Substitutions in an antibody Fv against an antibiotic biosynthesis monooxygenase

The surface that the binder covers on this antibiotic biosynthesis monooxygenase is made of a helical stretch, the loop that follows it and neighbouring strands. It mixes hydrophobic side chains with several glutamates and a few lysines. All structures and binding outcomes here come from prediction, and none has been measured in an experiment.

Target sequence, possibly one domain of the protein: MKKLGLLITVKAKKEKGDDVKAFLSNAVNLAREEKETITWYSFQIDESTFGIFDTFEDESGREAHLNGKIAKELMENAPELLAEEPSIKKIDVMSSK

Starting Fv: VH: EVQLLESGGGLVQPGGSLRLSCAASGFTFSRFAMSWVRQAPGKGLEWVSAIGGMGNEIYYADSVKGRFTISRDNSKNTLYLQMNSLRAEDTAVYYCAKGPNLLYKPDFWGQGTLVTVSS VL: DIQMTQSPSSLSASVGDRVTITCRASQSISHDLNWYQQKPGKAPKLLIYAASLLESGVPSRFSGSGSGTDFTLTISSLQPEDFATYYCQQDYTIPLTFGQGTKVEIK

Structure prediction before any mutation:
């Protein structure tokens, strides 16, 4: 059951948009290894603005994701790729299909 | 292993200033949010301020806004707290704390440095 | 600001006892509740995060439960090294706020 989610938004540095796009496109492979991550989407809003939306059954799965390889690699690459710290919003999923 | 070592505490008169430092090691400093939490003698814990790993997001408790300035120097792995216009109620042990990736919650704390504001 | 209220303020218990400490938030904080242990003269140490998840290296006799406004820390069998003050803390919103603390004394 998809009860909880995360909405993560990142802003790429000038001329790093393609690198952020590549990072997020490849991150799905790590997401597939996360047993407690129910759905995982990466998305692009504009040339420099990207995000991740994912869902979990409970707090255990969400905290595991926040401490997982995707989060670690995102923060390791942030000084090179991102103009500012990622925005992270914890979400209660109200409805889904 | 993670280590945080605070310094710069001491005795100061009301209205005075102090600058606290926190030397960090054992982790990639720039990837983690950092915070200051204080504890008045015999009292509980009070969050004071936080700063994001890249230094862009900065937050203060209302009790210190306008008087305290948090900053970091990622090239020196050091967190700072500039404290101005000090008051008696600022007397406390000041702890430097590391957040986990992406979050500001303290998950590792230094030993603290004592600030005493007294005439 | 979200006020965090702990109960009791202090308690005395014997080694082997089950100890329960409660924490109430002034408004819902979902599961965004942490528990810290602080021994005299030492910095606080994180025990439980996200209301119920055990921090690495923390003995399994510690457990947390609750969501919304009511939260509980349980020590299933109190040990001599558990003599300390325990704090809850919400990280749902800034400013981060702590409960006033619960001192656990060994008889």
């Amino acid at each position: 059951m998809k009860k909880l989610g995360l909405l993560i938004t990142v802003k790429a540095k000038k001329e790093k948009g393609d690198d952020v796009k590549a990072f997020l496109s490849n991150a799905v492979n790590l997401a597939r290894e996360e047993k407690e991550t129910i759905t995982w989407y990466s998305f692009q809003i504009d040339e420099s603005t990207f995000g991740i939306f994912d869902t979990f059954e409970d707090e255990s799965g969400r905290e595991a994701h926040l401490n997982g390889k995707i989060a670690k690699e995102l923060m390791e690459n942030a000084p090179e790729l991102l103009a500012e710290e990622p925005s992270i919003k914890k979400i209660d999923v109200m409805s889904s299909k | 292993e993670v280590q945080l070592l605070e310094s710069g505490g001491g005795l100061v008169q009301p209205g005075g200033s102090l600058r606290l430092s926190c030397a960090a090691s054992g982790f990639t400093f720039s990837r983690f949010a950092m915070s200051w939490v204080r504890q008045a003698p015999g009292k509980g814990l009070e969050w004071v301020s936080a700063i994001g790993g890249m230094g862009n997001e900065i937050y203060y408790a209302d009790s210190v806004k306008g008087r305290f300035t948090i900053s970091r120097d990622n090239s020196k792995n050091t967190l700072y707290l500039q404290m101005n216009s000090l008051r008696a109620e600022d007397t406390a042990v000041y702890y430097c704390a590391k957040g986990p990736n992406l979050l500001y919650k303290p998950d590792f704390w230094g030993q603290g440095t004592l600030v005493t504001v007294s005439s | 600001d979200i006020q965090m209220t702990q109960s009791p303020s202090s308690l005395s218990a014997s080694v082997g006892d089950r100890v329960t400490i409660t924490c109430r938030a002034s408004q819902s904080i979902s599961h965004d509740l942490n528990w810290y242990q602080q021994k005299p003269g030492k910095a606080p140490k994180l025990l439980i995060y996200a209301a119920s998840l055990l921090e690495s290296g923390v003995p399994s006799r510690f457990s947390g439960s609750g969501s919304g406004t009511d939260f509980t820390l349980t020590i299933s069998s109190l040990q001599p090294e558990d003599f300390a003050t325990y704090y809850c803390q919400q990280d749902y919103t800034i400013p981060l706020t702590f409960g006033q603390g619960t001192k656990v004394e060994i008889k």

Numbering is sequential along each chain and follows no antibody scheme. At the start, heavy-chain CDR-H2 lies along target Glu84 and Glu85, while CDR-H1 and CDR-H3 meet around target Met75. The light chain faces target Glu59, Glu63 and Lys90. Each mutant is made from the running best, initially this design, and compared with it.

It seems from the prediction that the heavy-chain Leu102Ile mutant binds less strongly than the running best. Leu102, in CDR-H3, sits against a hydrophobic patch of target Ala71, Met75, Pro86 and Ile88. The mutant has no reliable pose, so its contacts are unknown. Isoleucine is just as hydrophobic but branches next to the backbone, which may suit the patch poorly.

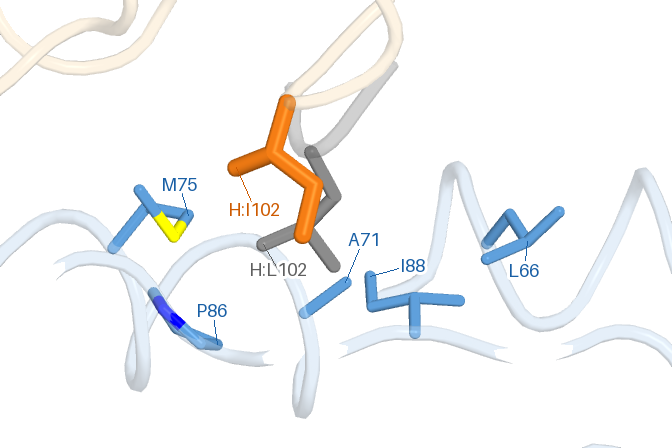
Heavy-chain Leu102Ile near target Ala71, Met75, Pro86 and Ile88, with the old side chain gray, the new one orange and target residues blue. These views use one predicted model apiece and draw its polar contacts as dashes; the text counts only contacts that most of the models share.

For light-chain Asp32Ser, predicted binding moves downward. Asp32, in CDR-L1, forms a salt bridge with target Lys90 but also lies near the like charge of target Glu59. The serine mutant cannot be placed with confidence. Losing the bridge plausibly costs more than easing the repulsion returns.

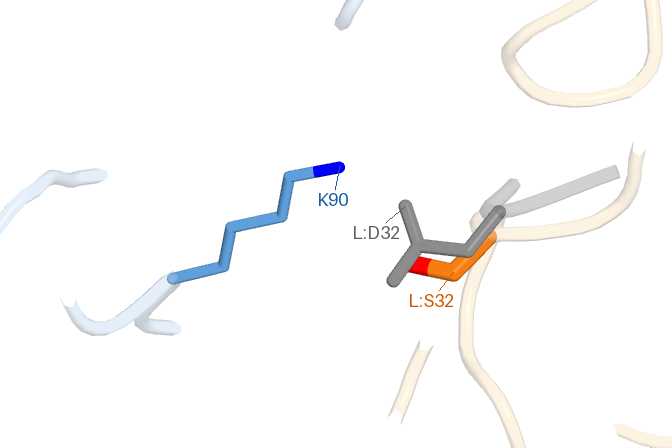
Light-chain Asp32Ser beside target Lys90.

Heavy-chain Asn101Tyr leaves the modelled hold on the target looser. Asn101, in CDR-H3, rests against target Met75, and the tyrosine mutant gives no dependable pose. The much larger ring may be hard to accommodate with the loop in its present form.

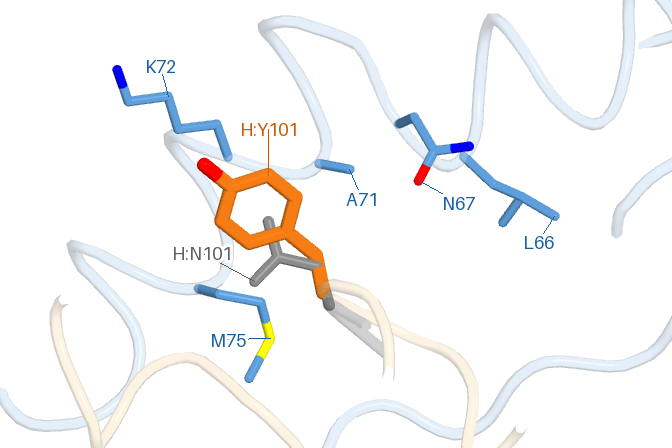
Heavy-chain Asn101Tyr with target Asn67, Ala71, Lys72 and Met75.

Carrying heavy-chain Asn101Glu, the computed complex appears less stable than the running best. The substitution puts a negative charge where neutral asparagine meets target Met75. A carboxylate is probably a poor neighbour for methionine, though the pose is too uncertain to confirm this.

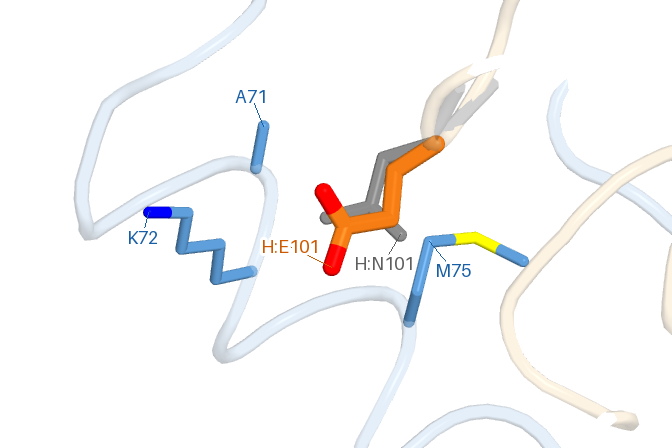
Heavy-chain Asn101Glu with target Ala71, Lys72 and Met75.

A mutant combining heavy-chain Glu57Gly and Leu102Asn with light-chain Leu53Ile is predicted to bind less strongly. Beforehand, Glu57 in CDR-H2 touches target Glu85, Leu102 covers the hydrophobic patch, and Leu53 in CDR-L2 lies against target Glu59, Ser60 and Glu63. The substitutions remove the first side chain, make the second polar and reshape the third. No trustworthy pose results, and the loss cannot be assigned to any one of them.

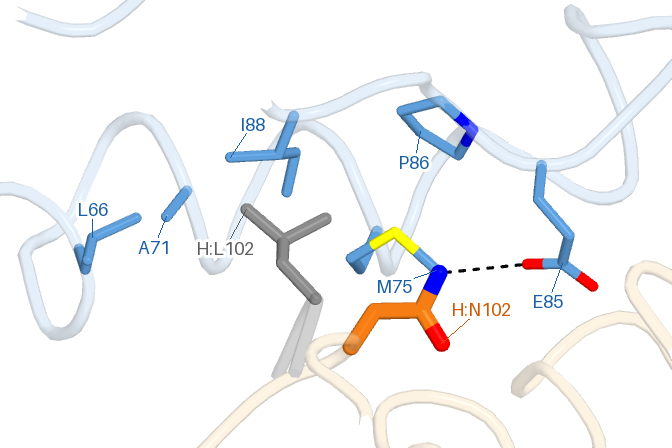
Heavy-chain Leu102Asn with target Ala71, Met75, Pro86 and Ile88.

With heavy-chain Leu103Ile, the direction of predicted binding is downward. Leu103, in CDR-H3, only grazes target Leu66, and the mutant's placement is uncertain. So faint a contact does not explain the result.

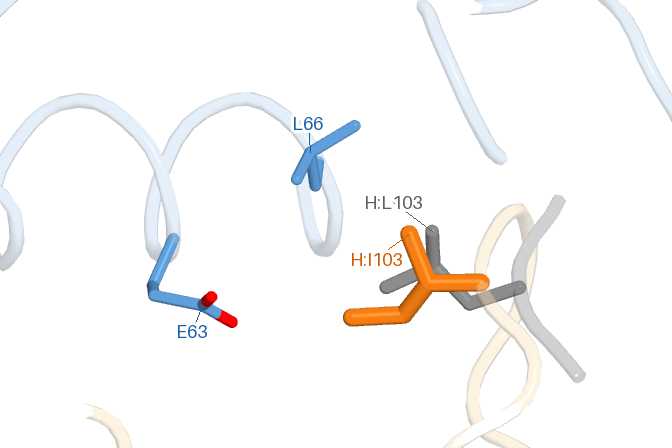
Heavy-chain Leu103Ile near target Glu63 and Leu66.

Heavy-chain Arg31Trp loosens the predicted hold. Arg31, in CDR-H1, lies along target Met75 and Glu76. The tryptophan mutant has no convincing pose, perhaps because its broad, rigid ring is too large for this part of the helix surface.

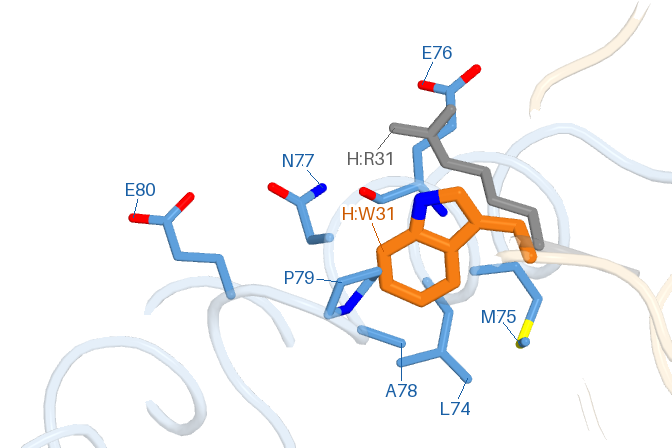
Heavy-chain Arg31Trp, laid onto the earlier design's pose, near target Met75, Glu76 and Pro79.

With heavy-chain Leu102Met, the modelled complex appears more stable than the running best. Methionine keeps leucine's contacts with target Met75, Pro86 and Ile88 and gives up the one with target Ala71. The gain may therefore lie in quality of fit, since an unbranched, flexible hydrophobic chain can adapt to a patch that isoleucine apparently cannot. This mutant becomes the running best.

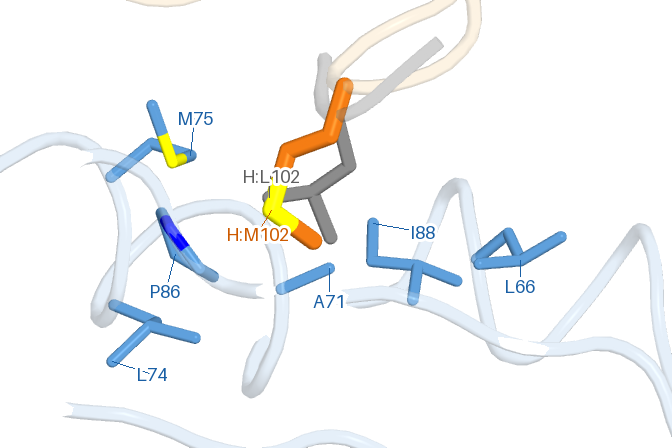
Heavy-chain Leu102Met with target Ala71, Met75, Pro86 and Ile88.

The heavy-chain Met54Leu mutant seems, as computed, to bind less strongly. Met54, in CDR-H2, nestles against target Ala78, Glu84 and Glu85, and its backbone hydrogen-bonds to Glu85. With leucine the pose is unresolved. A shorter, branched side chain may fail to settle here, which could also disturb the backbone bond.

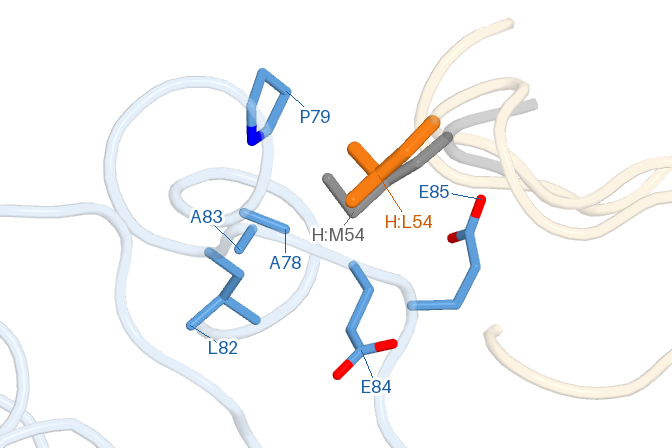
Heavy-chain Met54Leu with target Ala78, Glu84 and Glu85.

For heavy-chain Arg31Val and Leu103Val together with light-chain Tyr49Asn, predicted binding goes down. In the running best, Arg31 touches target Lys72, Met75 and Glu76, Leu103 touches target Leu66 and Ile88, and framework Tyr49 leans on target Glu63. Each replacement is smaller, so lost packing is a reasonable guess. The pose is unreliable, however, and the individual effects cannot be separated.

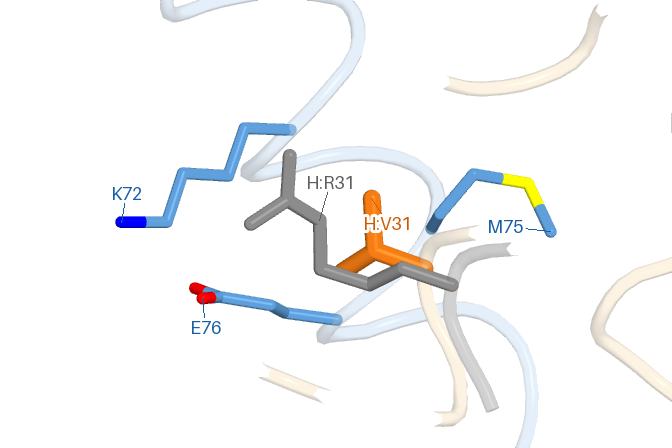
Heavy-chain Arg31Val with target Lys72, Met75 and Glu76.

Heavy-chain Arg31Lys leaves the expected hold looser. Arg31 packs along the helix with its positive charge close to target Lys72. The lysine mutant is not confidently placed. It keeps the like charge while giving up arginine's flat end group, which may help the packing against target Met75 and Glu76.

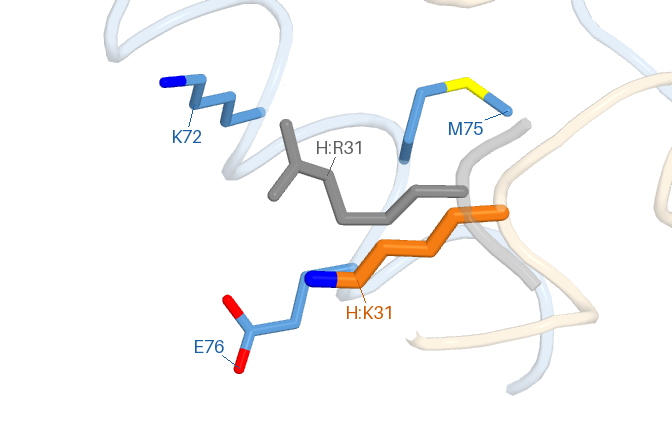
Heavy-chain Arg31Lys with target Lys72, Met75 and Glu76.

Carrying heavy-chain Asn56Asp, the predicted complex appears far less stable. Asn56, in CDR-H2, touches target Glu84 and makes backbone-mediated hydrogen bonds with target Glu85. No credible pose emerges for the mutant. Aspartate is almost the same shape but cannot donate a side-chain hydrogen bond, and its negative charge is probably repelled by the glutamates.

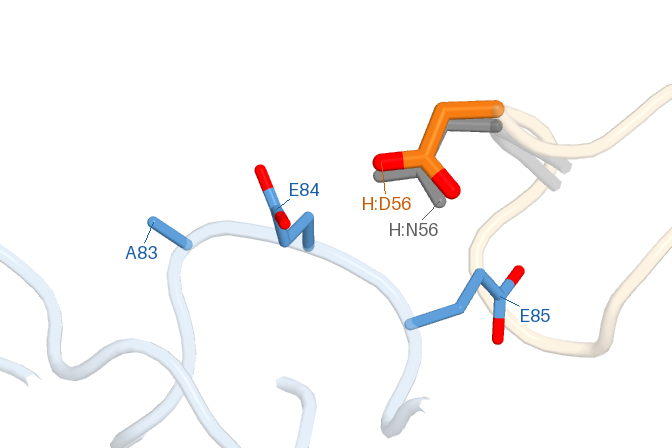
Heavy-chain Asn56Asp beside target Glu84 and Glu85.

Heavy-chain Leu103Ile, now made alongside Met102, is predicted to bind less strongly than the running best. In this background Leu103 packs against target Leu66 and Ile88, and the mutant again lacks a settled pose. Branching beside the backbone may strain CDR-H3, an idea that also fits the earlier isoleucine and valine mutants at this position.

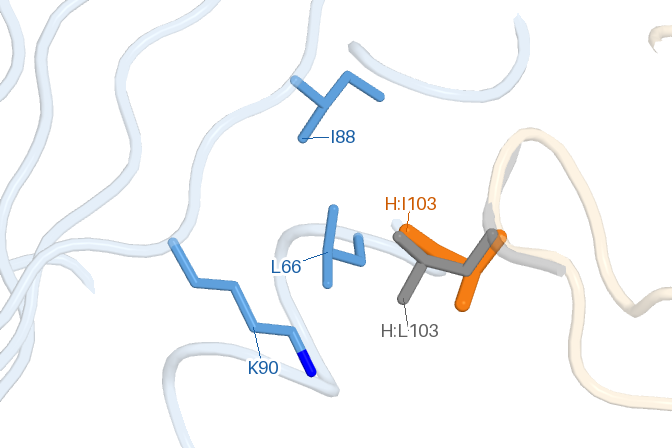
Heavy-chain Leu103Ile with target Leu66, Ile88 and Lys90.

For heavy-chain Leu103Asp, predicted binding shows essentially no change. Aspartate gives up leucine's packing against target Leu66 and Ile88 and only brushes target Lys90. Heavy-chain Met102 picks up target Leu66 and Ala71 while leaving Pro86, and heavy-chain Arg31 stops packing against target Lys72. Heavy-chain Lys105 loses its salt bridge to target Glu63 and comes near the like charge of target Lys90. These shifts may cancel, suggesting that position 103 need not be hydrophobic. The substitution is not carried forward.

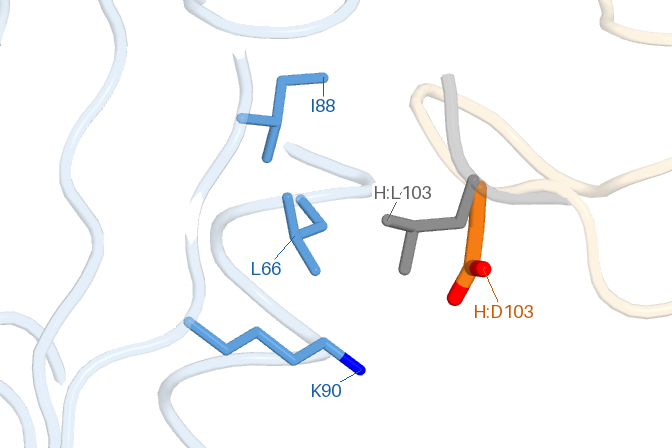
Heavy-chain Leu103Asp with target Leu66, Ile88 and Lys90.

Heavy-chain Arg31His, Asn56Lys and Glu57Arg together leave the predicted hold much tighter. His31 keeps the packing against target Met75 and Glu76, adds a hydrogen bond to Glu76 and ends the like-charge approach to target Lys72. Lys56 lies against target Glu84 and Glu85 and retains its own backbone bond to Glu85, though asparagine's bond to that residue's backbone is gone. Where Glu57 merely touched target Glu85, Arg57 hydrogen-bonds with it and forms a salt bridge with target Glu84. Heavy-chain Lys105 loses its bridge to target Glu63.

Better charge matching is a likely explanation, with positive charge now facing the acidic loop and withdrawn from beside target Lys72. No single substitution can be credited, and all three enter the running best.

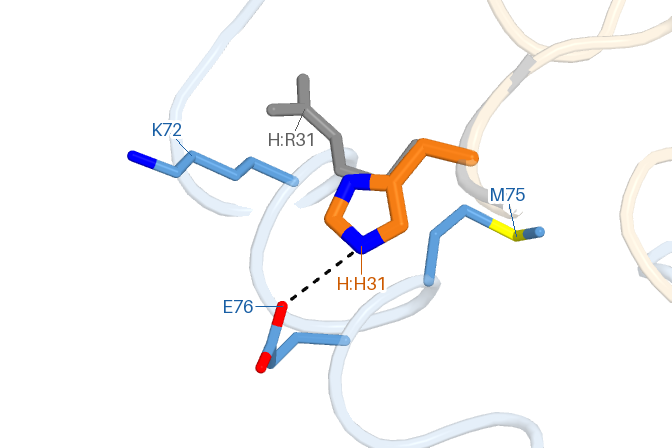
Heavy-chain Arg31His with target Lys72, Met75 and Glu76.

With heavy-chain Leu103Phe, the computed complex appears less stable. Leu103 now touches only target Ile88, whereas phenylalanine also reaches target Leu66 and Lys90, and heavy-chain Asn101 gains a hydrogen bond to the backbone of target Leu66. The added contacts do not account for the decline, and they show that touching more of the target need not improve a design.

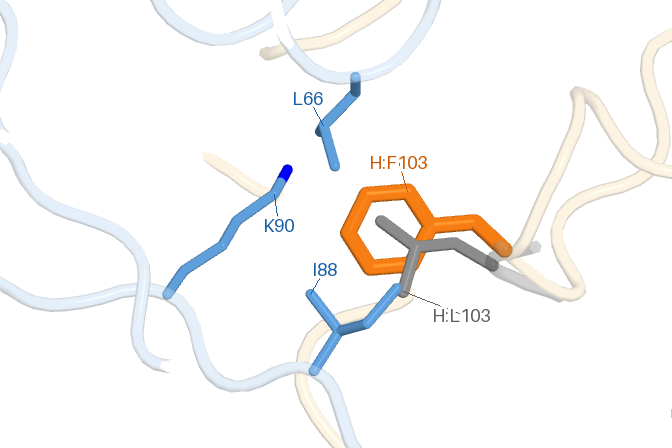
Heavy-chain Leu103Phe with target Leu66, Ile88 and Lys90.

It seems that the heavy-chain Arg57His mutant, as modelled, binds about as strongly as the running best. Histidine replaces the salt bridge to target Glu84 with a hydrogen bond. It keeps the packing and its own backbone bond to target Glu85, but not arginine's bond to that residue's backbone. Heavy-chain Gly53 and Gly55 lose their backbone bonds to target Glu85, light-chain His31 loses its bond to target Glu59, and light-chain Asp32 comes near that same glutamate. The level outcome despite these losses is unexplained, but it suggests the salt bridge is dispensable. Arg57 stays.

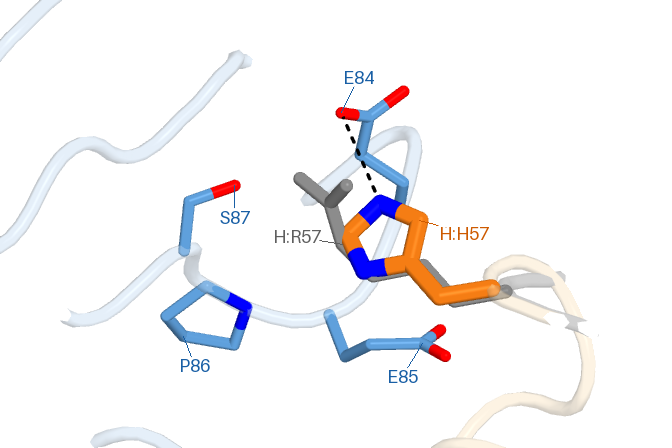
Heavy-chain Arg57His with target Glu84, Glu85 and Pro86.

For heavy-chain Asn101Tyr, made in the present background, predicted binding moves upward. Asn101 hydrogen-bonds to target Asn67, whereas tyrosine spreads across target Asn67, Ala71, Lys72 and Met75. Heavy-chain Met102 leaves target Met75 and reaches target Ile8, and heavy-chain Leu103 releases target Ile88. The ring seems to take over the helix face as methionine shifts toward the strands. The same substitution fared worse in the starting design, so its benefit apparently depends on one or more of the intervening changes. It is carried forward.

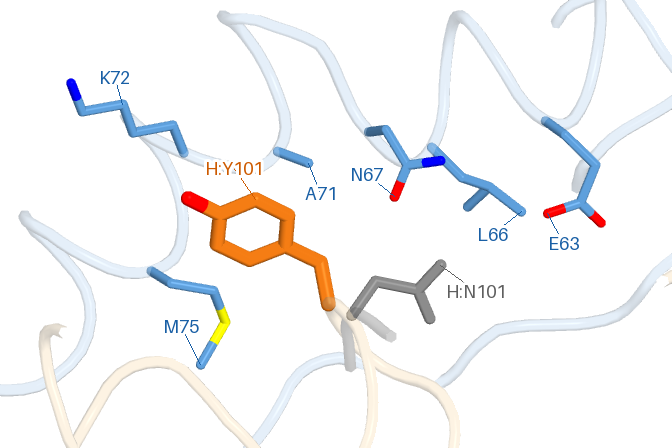
Heavy-chain Asn101Tyr with target Asn67, Ala71, Lys72 and Met75.

This mutant is the overall best. It carries heavy-chain Arg31His, Asn56Lys, Glu57Arg, Asn101Tyr and Leu102Met with an unchanged light chain. Its interface is confidently modelled, and it is predicted to bind far better than the start.

Final Fv: VH: EVQLLESGGGLVQPGGSLRLSCAASGFTFSHFAMSWVRQAPGKGLEWVSAIGGMGKRIYYADSVKGRFTISRDNSKNTLYLQMNSLRAEDTAVYYCAKGPYMLYKPDFWGQGTLVTVSS VL: DIQMTQSPSSLSASVGDRVTITCRASQSISHDLNWYQQKPGKAPKLLIYAASLLESGVPSRFSGSGSGTDFTLTISSLQPEDFATYYCQQDYTIPLTFGQGTKVEIK

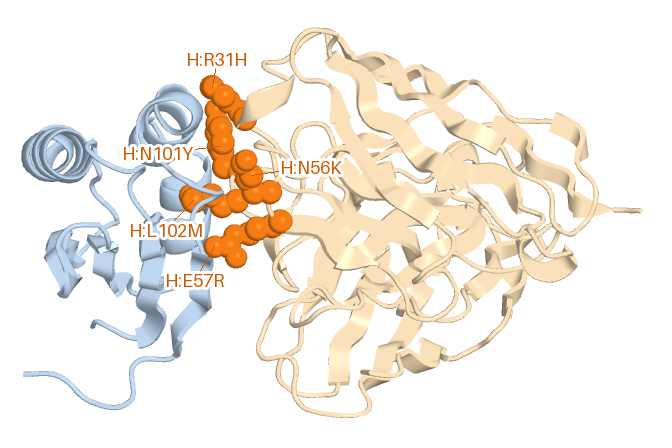
The whole final complex, with the target pale blue, the binder pale orange and side chains that differ from the start as orange spheres.

At target Glu84 and Glu85, the predictions favor a CDR-H2 that hydrogen-bonds through its backbone, keeps heavy-chain Met54 and offers positive or hydrogen-donating side chains. Lysine at heavy-chain 56 with arginine or histidine at 57 serves, whereas aspartate at 56 is strongly disfavored.

On the hydrophobic patch around target Ala71, Pro86 and Ile88, they favor flexible methionine at heavy-chain 102. On the adjoining helix, tyrosine at heavy-chain 101 helps, but only once the other substitutions are present. Histidine at heavy-chain 31 appears to suit target Met75 and Glu76, although it is seen only in combination. Light-chain Asp32 is worth keeping opposite target Lys90, while light-chain His31, Tyr49, Ala50 and Leu53 cover the area around target Glu59 and Glu63.

The predictions argue against isoleucine at heavy-chain 102 or 103, phenylalanine at 103, leucine at 54, glutamate at 101, and tryptophan or lysine at 31. Overall, they favor a binder that meets the acidic loop with donors and positive charge, and the hydrophobic patch with side chains chosen to fit together.